The target is a TonB-dependent receptor from Chromatiaceae, possibly a single domain of it. The site is mostly β-strand with adjoining loops, and mixes aromatic, charged and small polar side chains.

Target sequence: MNTSTLIRIAAALLLAATLSNTQAASALQELAAADASFKYSAERDLWVQISAYDREGAPADLRTVEILEALNADGNETRVLERGLTDATGSFERKVRVPAATKQLTVRVGVLGITNTVTMNLDAGGTLTHTFE

The binder is an antibody Fv, numbered sequentially along each chain. Its residues are marked VH or VL, and all others belong to the target.

Starting design: VH: DVQLQESGPSLVKPSQTLSLTCSVTGDSITSYNWSWIRKFPGNRLEYMGFVTTDDDTFYNPSLKSRISITRDTSKNQYYLDLNSVTTEDTATYYCANRTGVYWGQGTLVTVSA VL: DIVLTQSPATLSVTPGNSVSLSCRASQSIGSTLHWYQQKSHESPRLLIKYATRLQSGIPSRFSGSGSGTDFTLSINSVETEDFGMYFCQQSLNVLPTFGGGTKLEIK

The two are predicted to dock like this:
Amino acid sequence: MNTSTLIRIAAALLLAATLSNTQAASALQELAAADASFKYSAERDLWVQISAYDREGAPADLRTVEILEALNADGNETRVLERGLTDATGSFERKVRVPAATKQLTVRVGVLGITNTVTMNLDAGGTLTHTFE
Amino acid sequence: DVQLQESGPSLVKPSQTLSLTCSVTGDSITSYNWSWIRKFPGNRLEYMGFVTTDDDTFYNPSLKSRISITRDTSKNQYYLDLNSVTTEDTATYYCANRTGVYWGQGTLVTVSA
Amino acid sequence: DIVLTQSPATLSVTPGNSVSLSCRASQSIGSTLHWYQQKSHESPRLLIKYATRLQSGIPSRFSGSGSGTDFTLSINSVETEDFGMYFCQQSLNVLPTFGGGTKLEIK
């Protein structure tokens, strides 16, 4: 459940605490409808293009790829947004939904002997591209 | 080894739907994102669109109202449907994986009355 | 839309000599530029990924350079099997686009 949804739920509960039962039910109903409409604008699609090669320079076939979002400023609490495997060409390419406010993502591949983690800033563009080698 | 083969009609009349099949062998279709690309007379290449392992589709805006790319994982095939064709759709059509490592041989489709 | 302009349109070369083919993007695409070869009656063949990475099985006489807007494919000591069309492709956009191609022909 994203932060926008939690804020709206908290607002609905606070409003309910200050109104009669009938007023609270109506207010919650209106907030739920607004939340559904707003939810679609609070996320965006990101096209992720990852290539991976092992230490020997061969395509890293069937290796894990994780797309991570930091949950705090230090980055020591993370959420996995997407997880999958590279294909035989060493590629992992996915559409990933992210919170619209996301500024940074970390990508990690399950390949030993290389630099296997990168943190990248997102701009207004819709694509995140990186080659691990 | 992954191999791709296009099949379908070589001649289509204007206003009809062009339907092509790409048959994939050597690996599961679920392992790759799959594209259709065409080459016009005069050697111009156009990326038509692709379908992902999650069945998301991305289409060239110039074709968006006319194009559909679908998969059948039980047959290990994916498909191109291009509606309302004109003579300007005459081209050699290729299937390929999105990273461009694997390609079919191509099939010439002529749109003519 | 990102437009890729390839030059020259046709390049005549004697086998054994070296050549460079240009691809220019209408806006910066970083290194998301790929090179393909297509010989007569064949499918495109990936040569170079991400501006500089030689694809497996491609001879080392092929190399790529550049970033941003200006990219070059170099063929050191052209061989008779190298004649044909060369295309660049960008993948900064989710839907890739191709350049117009350079025809490499025997002089």
């Amino acid at each position: 459940m994203n932060t926008s949804t939690l804020i709206r739920i908290a607002a609905a509960l606070l409003l309910a605490a200050t109104l009669s039962n009938t007023q609270a039910a109506s207010a919650l109903q209106e907030l739920a409808a607004a939340d559904a409409s707003f939810k679609y604008s609070a996320e965006r699609d990101l096209w992720v293009q990852i290539s991976a090669y092992d230490r020997e320079g061969a395509p890293a076939d069937l290796r894990t790829v994780e797309i991570l979002e930091a949950l705090n400023a230090d980055g020591n609490e993370t959420r996995v947004l997407e997880r999958g495997l590279t294909d035989a060409t060493g590629s992992f390419e996915r559409k990933v939904r992210v919170p619209a406010a996301t500024k940074q993502l970390t990508v990690r591949v399950g390949v030993l002997g290389i630099t296997n983690t990168v943190t990248m800033n997102l701009d207004a563009g819709g694509t995140l591209t990186h080659t691990f080698e | 080894d992954v191999q791709l083969q296009e099949s379908g009609p070589s001649l289509v009349k204007p206003s009809q739907t062009l339907s092509l099949t790409c048959s994939v062998t050597g690996d599961s279709i679920t392992s790759y994102n799959w594209s259709w690309i065409r080459k016009f007379p005069g050697n111009r290449l156009e990326y038509m669109g692709f379908v992902t392992t999650d069945d998301d589709t991305f289409y060239n805006p110039s074709l968006k109202s006319r194009i559909s790319i679908t998969r059948d994982t039980s047959k290990n095939q994916y498909y191109l449907d291009l509606n309302s064709v004109t003579t300007e759709d005459t081209a050699t059509y290729y299937c390929a994986n999105r990273t461009g490592v694997y390609w079919g041989q191509g099939t010439l489709v002529t749109v003519s009355a | 839309d990102i437009v890729l302009t390839q030059s020259p349109a046709t390049l005549s070369v004697t086998p054994g000599n070296s050549v460079s083919l240009s691809c220019r993007a209408s806006q910066s695409i970083g290194s998301t530029l790929h090179w393909y070869q297509q010989k007569s009656h064949e499918s495109p063949r990936l040569l170079i990924k991400y501006a500089t990475r030689l694809q497996s099985g491609i001879p080392s006489r092929f190399s790529g350079s550049g970033s941003g807007t200006d990219f070059t494919l170099s063929i050191n000591s052209v061989e008779t099997e190298d004649f044909g069309m060369y295309f660049c492709q960008q993948s900064l956009n989710v839907l890739p686009t191709f350049g117009g191609g350079t025809k490499l022909e025997i002089k």

All structures and binding outcomes here are computed, and none has been tested experimentally.

## Round 1: VL 32

With tyrosine in place of VL Thr32, the predicted grip on the target loosens sharply. The threonine, in CDR-L1, rests against Thr129. The variant yields no reliable pose, so contacts cannot explain the loss, and the starting design remains the current lead.

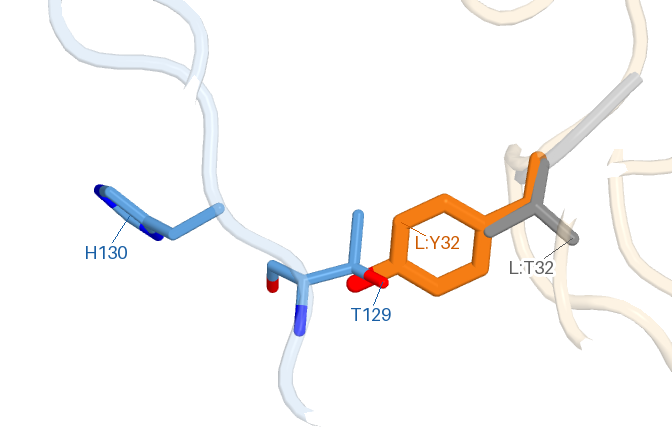
Tyrosine (orange) in place of VL Thr32 (gray) is overlaid on the earlier pose, near target Thr129 and His130 (blue). Each close-up shows one of several predicted models, with close polar atoms joined by dashes; the description keeps to bonds found in a majority of the models.

## Round 2: VL 96

Here is how arginine in place of VL Pro96 fares: it is predicted to bind better. The CDR-L3 proline has no lasting contact, whereas arginine hydrogen-bonds to Gln49 and forms a salt bridge with Glu93. A long, positive donor plausibly suits this amide and acid pair.

CDR-H2 shifts too: VH Thr53 and VH Asp54 engage Arg94, while VH Asp56 loses its salt bridge to Lys95. This variant becomes the current lead.

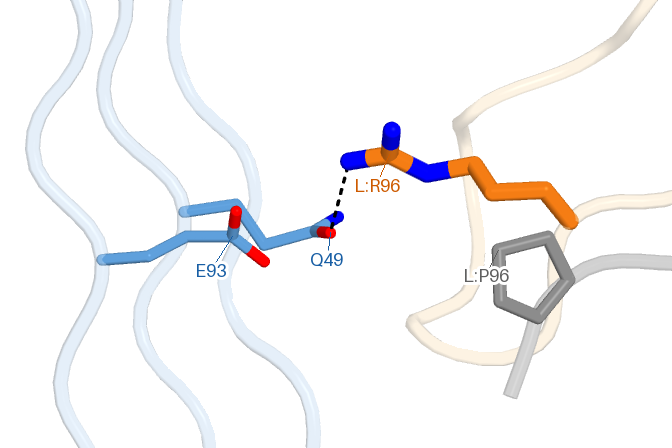
Arginine in place of VL Pro96 is shown with target Gln49 and Glu93.

## Round 3: VH 56

Phenylalanine in place of VH Asp56 is classed as neutral for predicted affinity. Both side chains lie against Lys95, and the aspartate's salt bridge is already gone, so its charge may contribute little. The substitution is not kept.

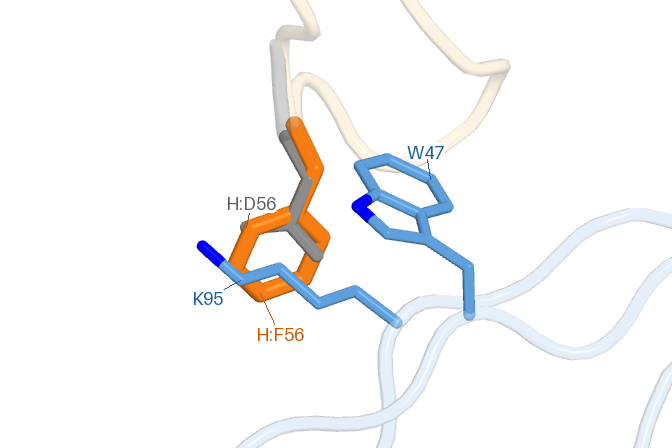
Phenylalanine in place of VH Asp56 is shown with target Trp47 and Lys95.

## Round 4: VL 53

For predicted binding, leucine in place of VL Arg53 is inconsequential. The CDR-L2 arginine touches Tyr53, hydrogen-bonds to the Gly57 backbone and pairs with Glu133. Leucine retains only the Tyr53 contact, while VL Tyr50 gains one with Thr131. The polar links appear dispensable, though the current lead keeps its arginine.

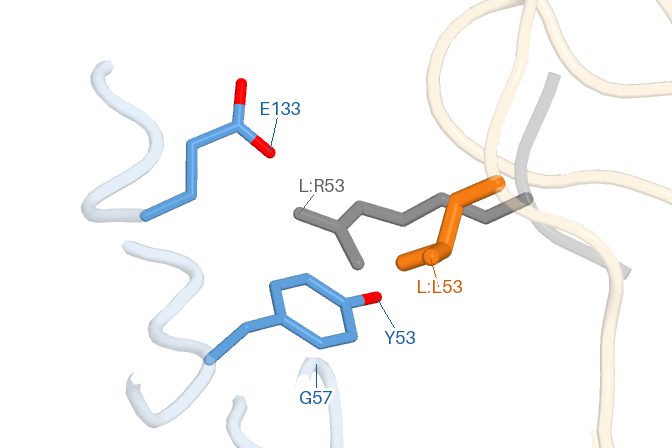
Leucine in place of VL Arg53 is shown with target Tyr53, Gly57 and Glu133.

## Round 5: VH 54

The modelled interaction suffers badly with leucine in place of VH Asp54. The aspartate forms a salt bridge with Arg94, despite sitting near the like-charged Glu82. Leucine still touches Arg94 but cannot pair with it, and VH Phe58 loses contact with Trp47. Leucine's shape may be disturbing the loop, although the contacts do not establish a cause. Aspartate stays.

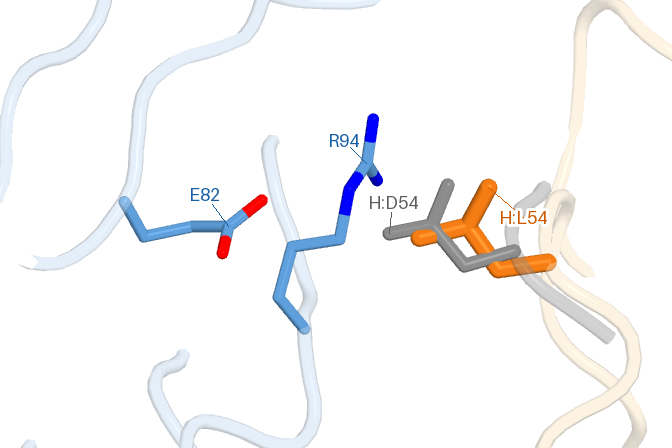
Leucine in place of VH Asp54 is shown with target Glu82 and Arg94.

## Round 6: VH 102 and VL 32

With phenylalanine in place of VH Tyr102 and tyrosine in place of VL Thr32, the predicted grip tightens. VH Tyr102 only grazes Thr89, and its replacement makes no stable contact. At VL 32, a glancing touch on Thr129 becomes packing, with added hydrogen bonds to the backbone and side chain of Thr131. VL Arg96 loses its salt bridge to Glu93.

Neither substitution can take sole credit. The same tyrosine fares very poorly in round 1, so its effect seems to depend on VL Arg96, VH Phe102 or both. The pair joins the current lead.

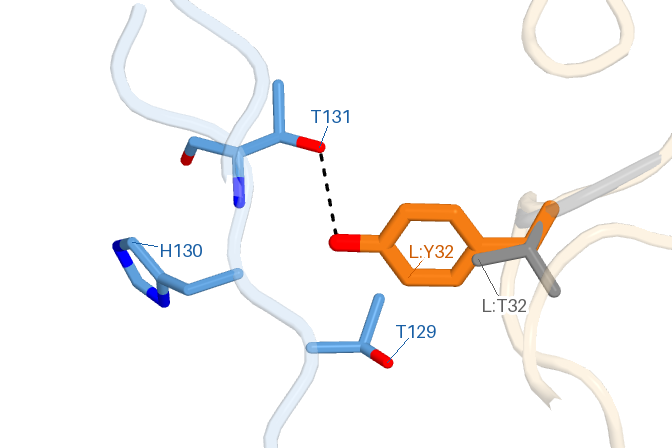
Tyrosine in place of VL Thr32 is shown with target Thr129, His130 and Thr131.

## Round 7: VH 54 and VH 56

For serine in place of VH Asp54 together with leucine in place of VH Asp56, the picture is this: predicted binding is far worse. The aspartates face Arg94 and Lys95, and removing both may leave CDR-H2 poorly matched to that basic patch. Without a dependable pose this is conjecture, and neither substitution can be singled out. Both are dropped.

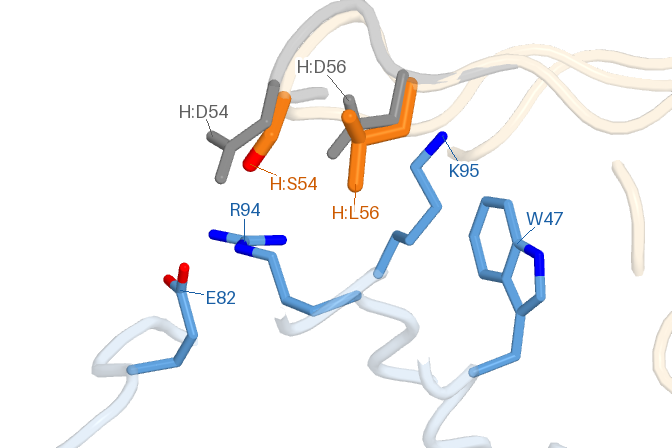
Serine in place of VH Asp54 and leucine in place of VH Asp56 are overlaid on the earlier pose, with target Trp47, Glu82, Arg94 and Lys95.

## Round 8: VH 32

Phenylalanine in place of VH Tyr32 falls in the neutral class for predicted affinity. Either CDR-H1 ring lies against Asp87 and Ala88, suggesting that the hydroxyl adds little. The current lead is unchanged.

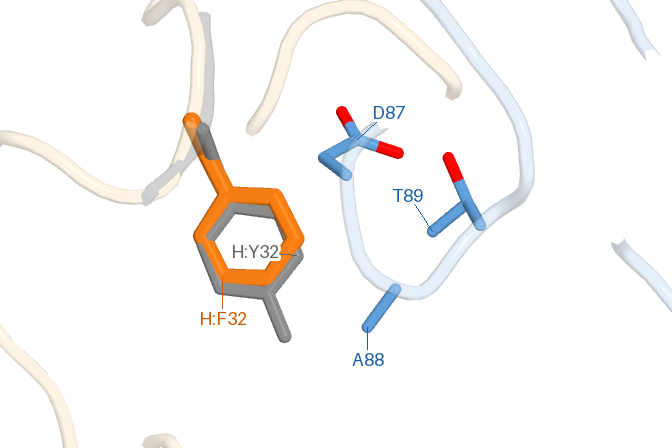
Phenylalanine in place of VH Tyr32 is shown with target Asp87, Ala88 and Thr89.

## Round 9: VL 32

Lysine in place of VL Tyr32 makes little difference to computed binding. It preserves the Thr129 packing and the hydrogen bond to the Thr131 side chain, but loses the one to the backbone. Reach may matter more here than aromatic character. Tyrosine is retained.

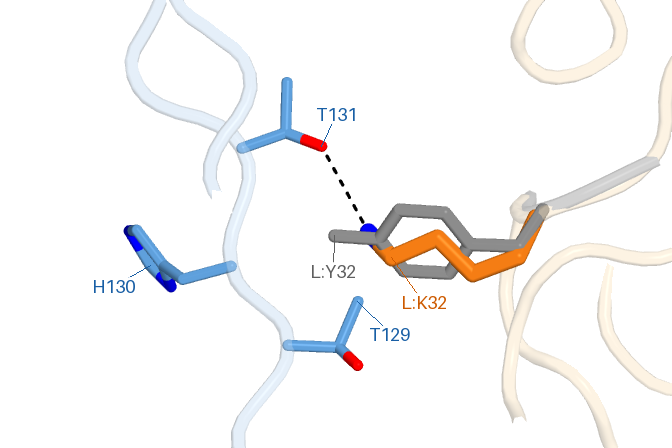
Lysine in place of VL Tyr32 is shown with target Thr129, His130 and Thr131.

## Round 10: VH 33 and VL 96

The predicted interaction is essentially unaffected by lysine in place of VH Asn33 combined with tryptophan in place of VL Arg96. Where asparagine just brushes Glu93, lysine packs against it, pairs with Asp87 and hydrogen-bonds to Ser91. Tryptophan gives up arginine's bond to Gln49 and finds no regular partner. Gains and losses may cancel, but the substitutions are not tested separately, and neither is carried forward.

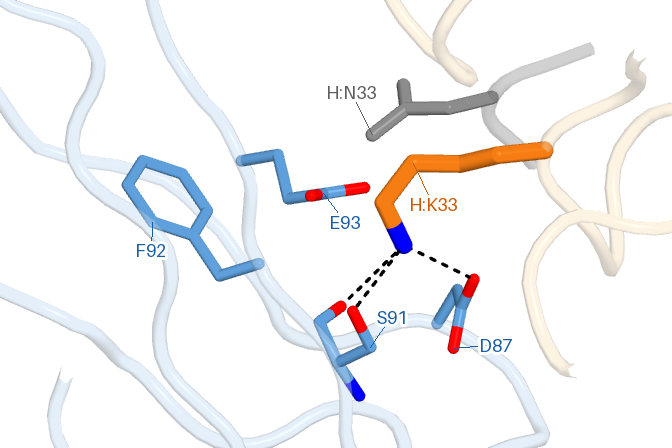
Lysine in place of VH Asn33 is shown with target Asp87, Ser91, Phe92 and Glu93.

## Round 11: VH 54

With valine in place of VH Asp54, the modelled grip neither tightens nor loosens. Like leucine, valine touches Arg94 while shedding both the salt bridge and the like-charge approach to Glu82. The lost bridge alone therefore cannot account for round 5. Valine's compact shape may fit better, or the intervening substitutions may make the position more tolerant. Aspartate remains.

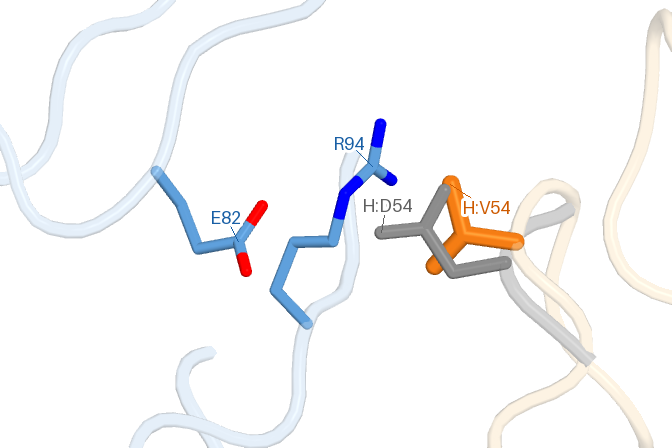
Valine in place of VH Asp54 is shown with target Glu82 and Arg94.

## Round 12: VH 31

As for arginine in place of VH Ser31, it is expected to bind the target better. Serine scarcely reaches Asp87, whereas arginine extends from CDR-H1 to form a salt bridge with Asp61 and lie against Leu62. Its charged tip and long aliphatic stem probably suit this pairing of acidic and hydrophobic residues. The variant becomes the current lead.

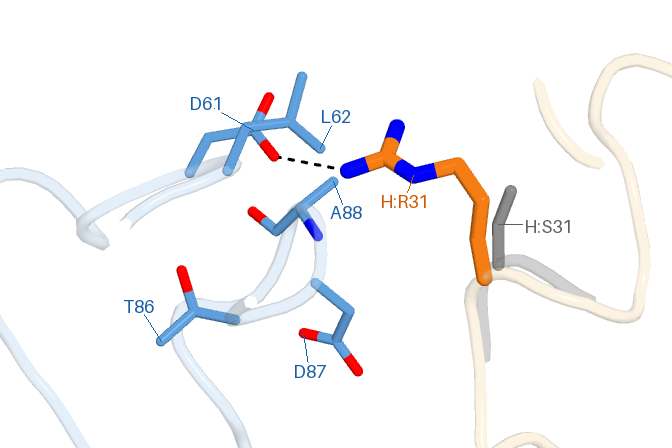
Arginine in place of VH Ser31 is shown with target Asp61, Leu62, Thr86, Asp87 and Ala88.

## Round 13: VH 31 and VH 33

Serine in place of both VH Arg31 and VH Asn33 is classed as reducing predicted affinity. The Asp61 and Leu62 contacts disappear. VH Ser33 hydrogen-bonds to the Glu93 side chain, where asparagine binds its backbone, and VH Thr52 and VH Arg98 gain contacts nearby. Given round 12, losing the arginine is the likelier cause. The current lead stands.

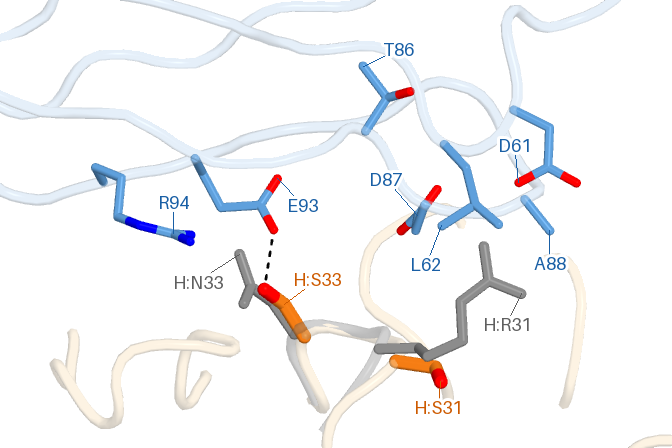
Serines in place of VH Arg31 and VH Asn33 are shown with target Asp61, Leu62, Thr86, Asp87, Ala88, Glu93 and Arg94.

## Round 14: VL 32

For modelled binding, phenylalanine in place of VL Tyr32 is of little consequence. The ring still covers Thr129, but both hydrogen bonds to Thr131 are lost. Together with the lysine result, this suggests that packing matters more than those bonds. Tyrosine stays.

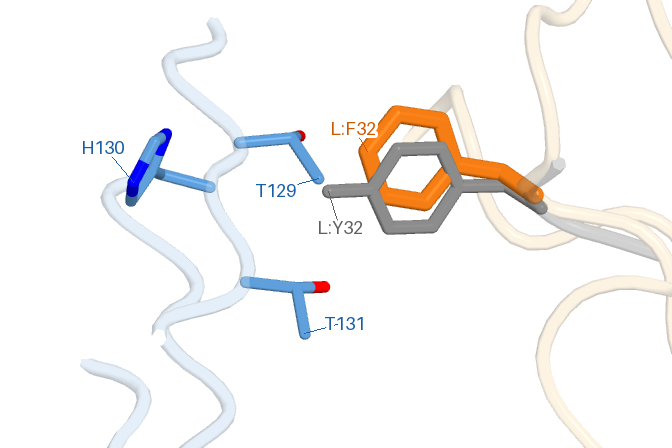
Phenylalanine in place of VL Tyr32 is shown with target Thr129, His130 and Thr131.

## The final design and the target's preferences

The best design is that of round 12, carrying VH Arg31, VH Phe102, VL Tyr32 and VL Arg96. It is predicted to bind far better than the start, with a confidently modelled interface.

Final design: VH: DVQLQESGPSLVKPSQTLSLTCSVTGDSITRYNWSWIRKFPGNRLEYMGFVTTDDDTFYNPSLKSRISITRDTSKNQYYLDLNSVTTEDTATYYCANRTGVFWGQGTLVTVSA VL: DIVLTQSPATLSVTPGNSVSLSCRASQSIGSYLHWYQQKSHESPRLLIKYATRLQSGIPSRFSGSGSGTDFTLSINSVETEDFGMYFCQQSLNVLRTFGGGTKLEIK

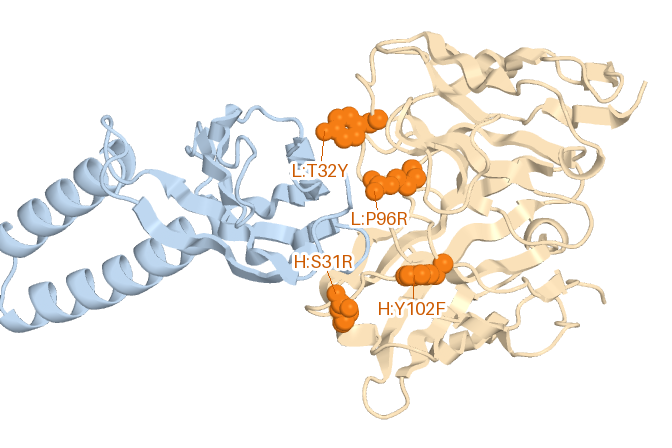
The final complex is shown with the target pale blue, the binder pale orange and the side chains that differ from the start as orange spheres.

The predictions favor arginine at VH 31, reaching Asp61 and Leu62, and at VL 96, bonding to Gln49. Once VL Arg96 and VH Phe102 are present, VL 32 accepts tyrosine, phenylalanine or lysine against Thr129. Either tyrosine or phenylalanine serves at VH 32, and VL 53 tolerates leucine on Tyr53.

Several contacts come from positions never varied. VH Phe50, VH Thr52, VH Phe58 and VL Val94 surround Trp47, VH Arg98 pairs with Glu93, and VH Thr99 and VH Val101 hold Thr89.

Near Arg94, the predictions favor aspartate or valine at VH 54. They argue against leucine there, against replacing VH Asp54 and VH Asp56 with serine and leucine together, against shortening VH Arg31 to serine, and against adding VL Tyr32 alone to the starting design.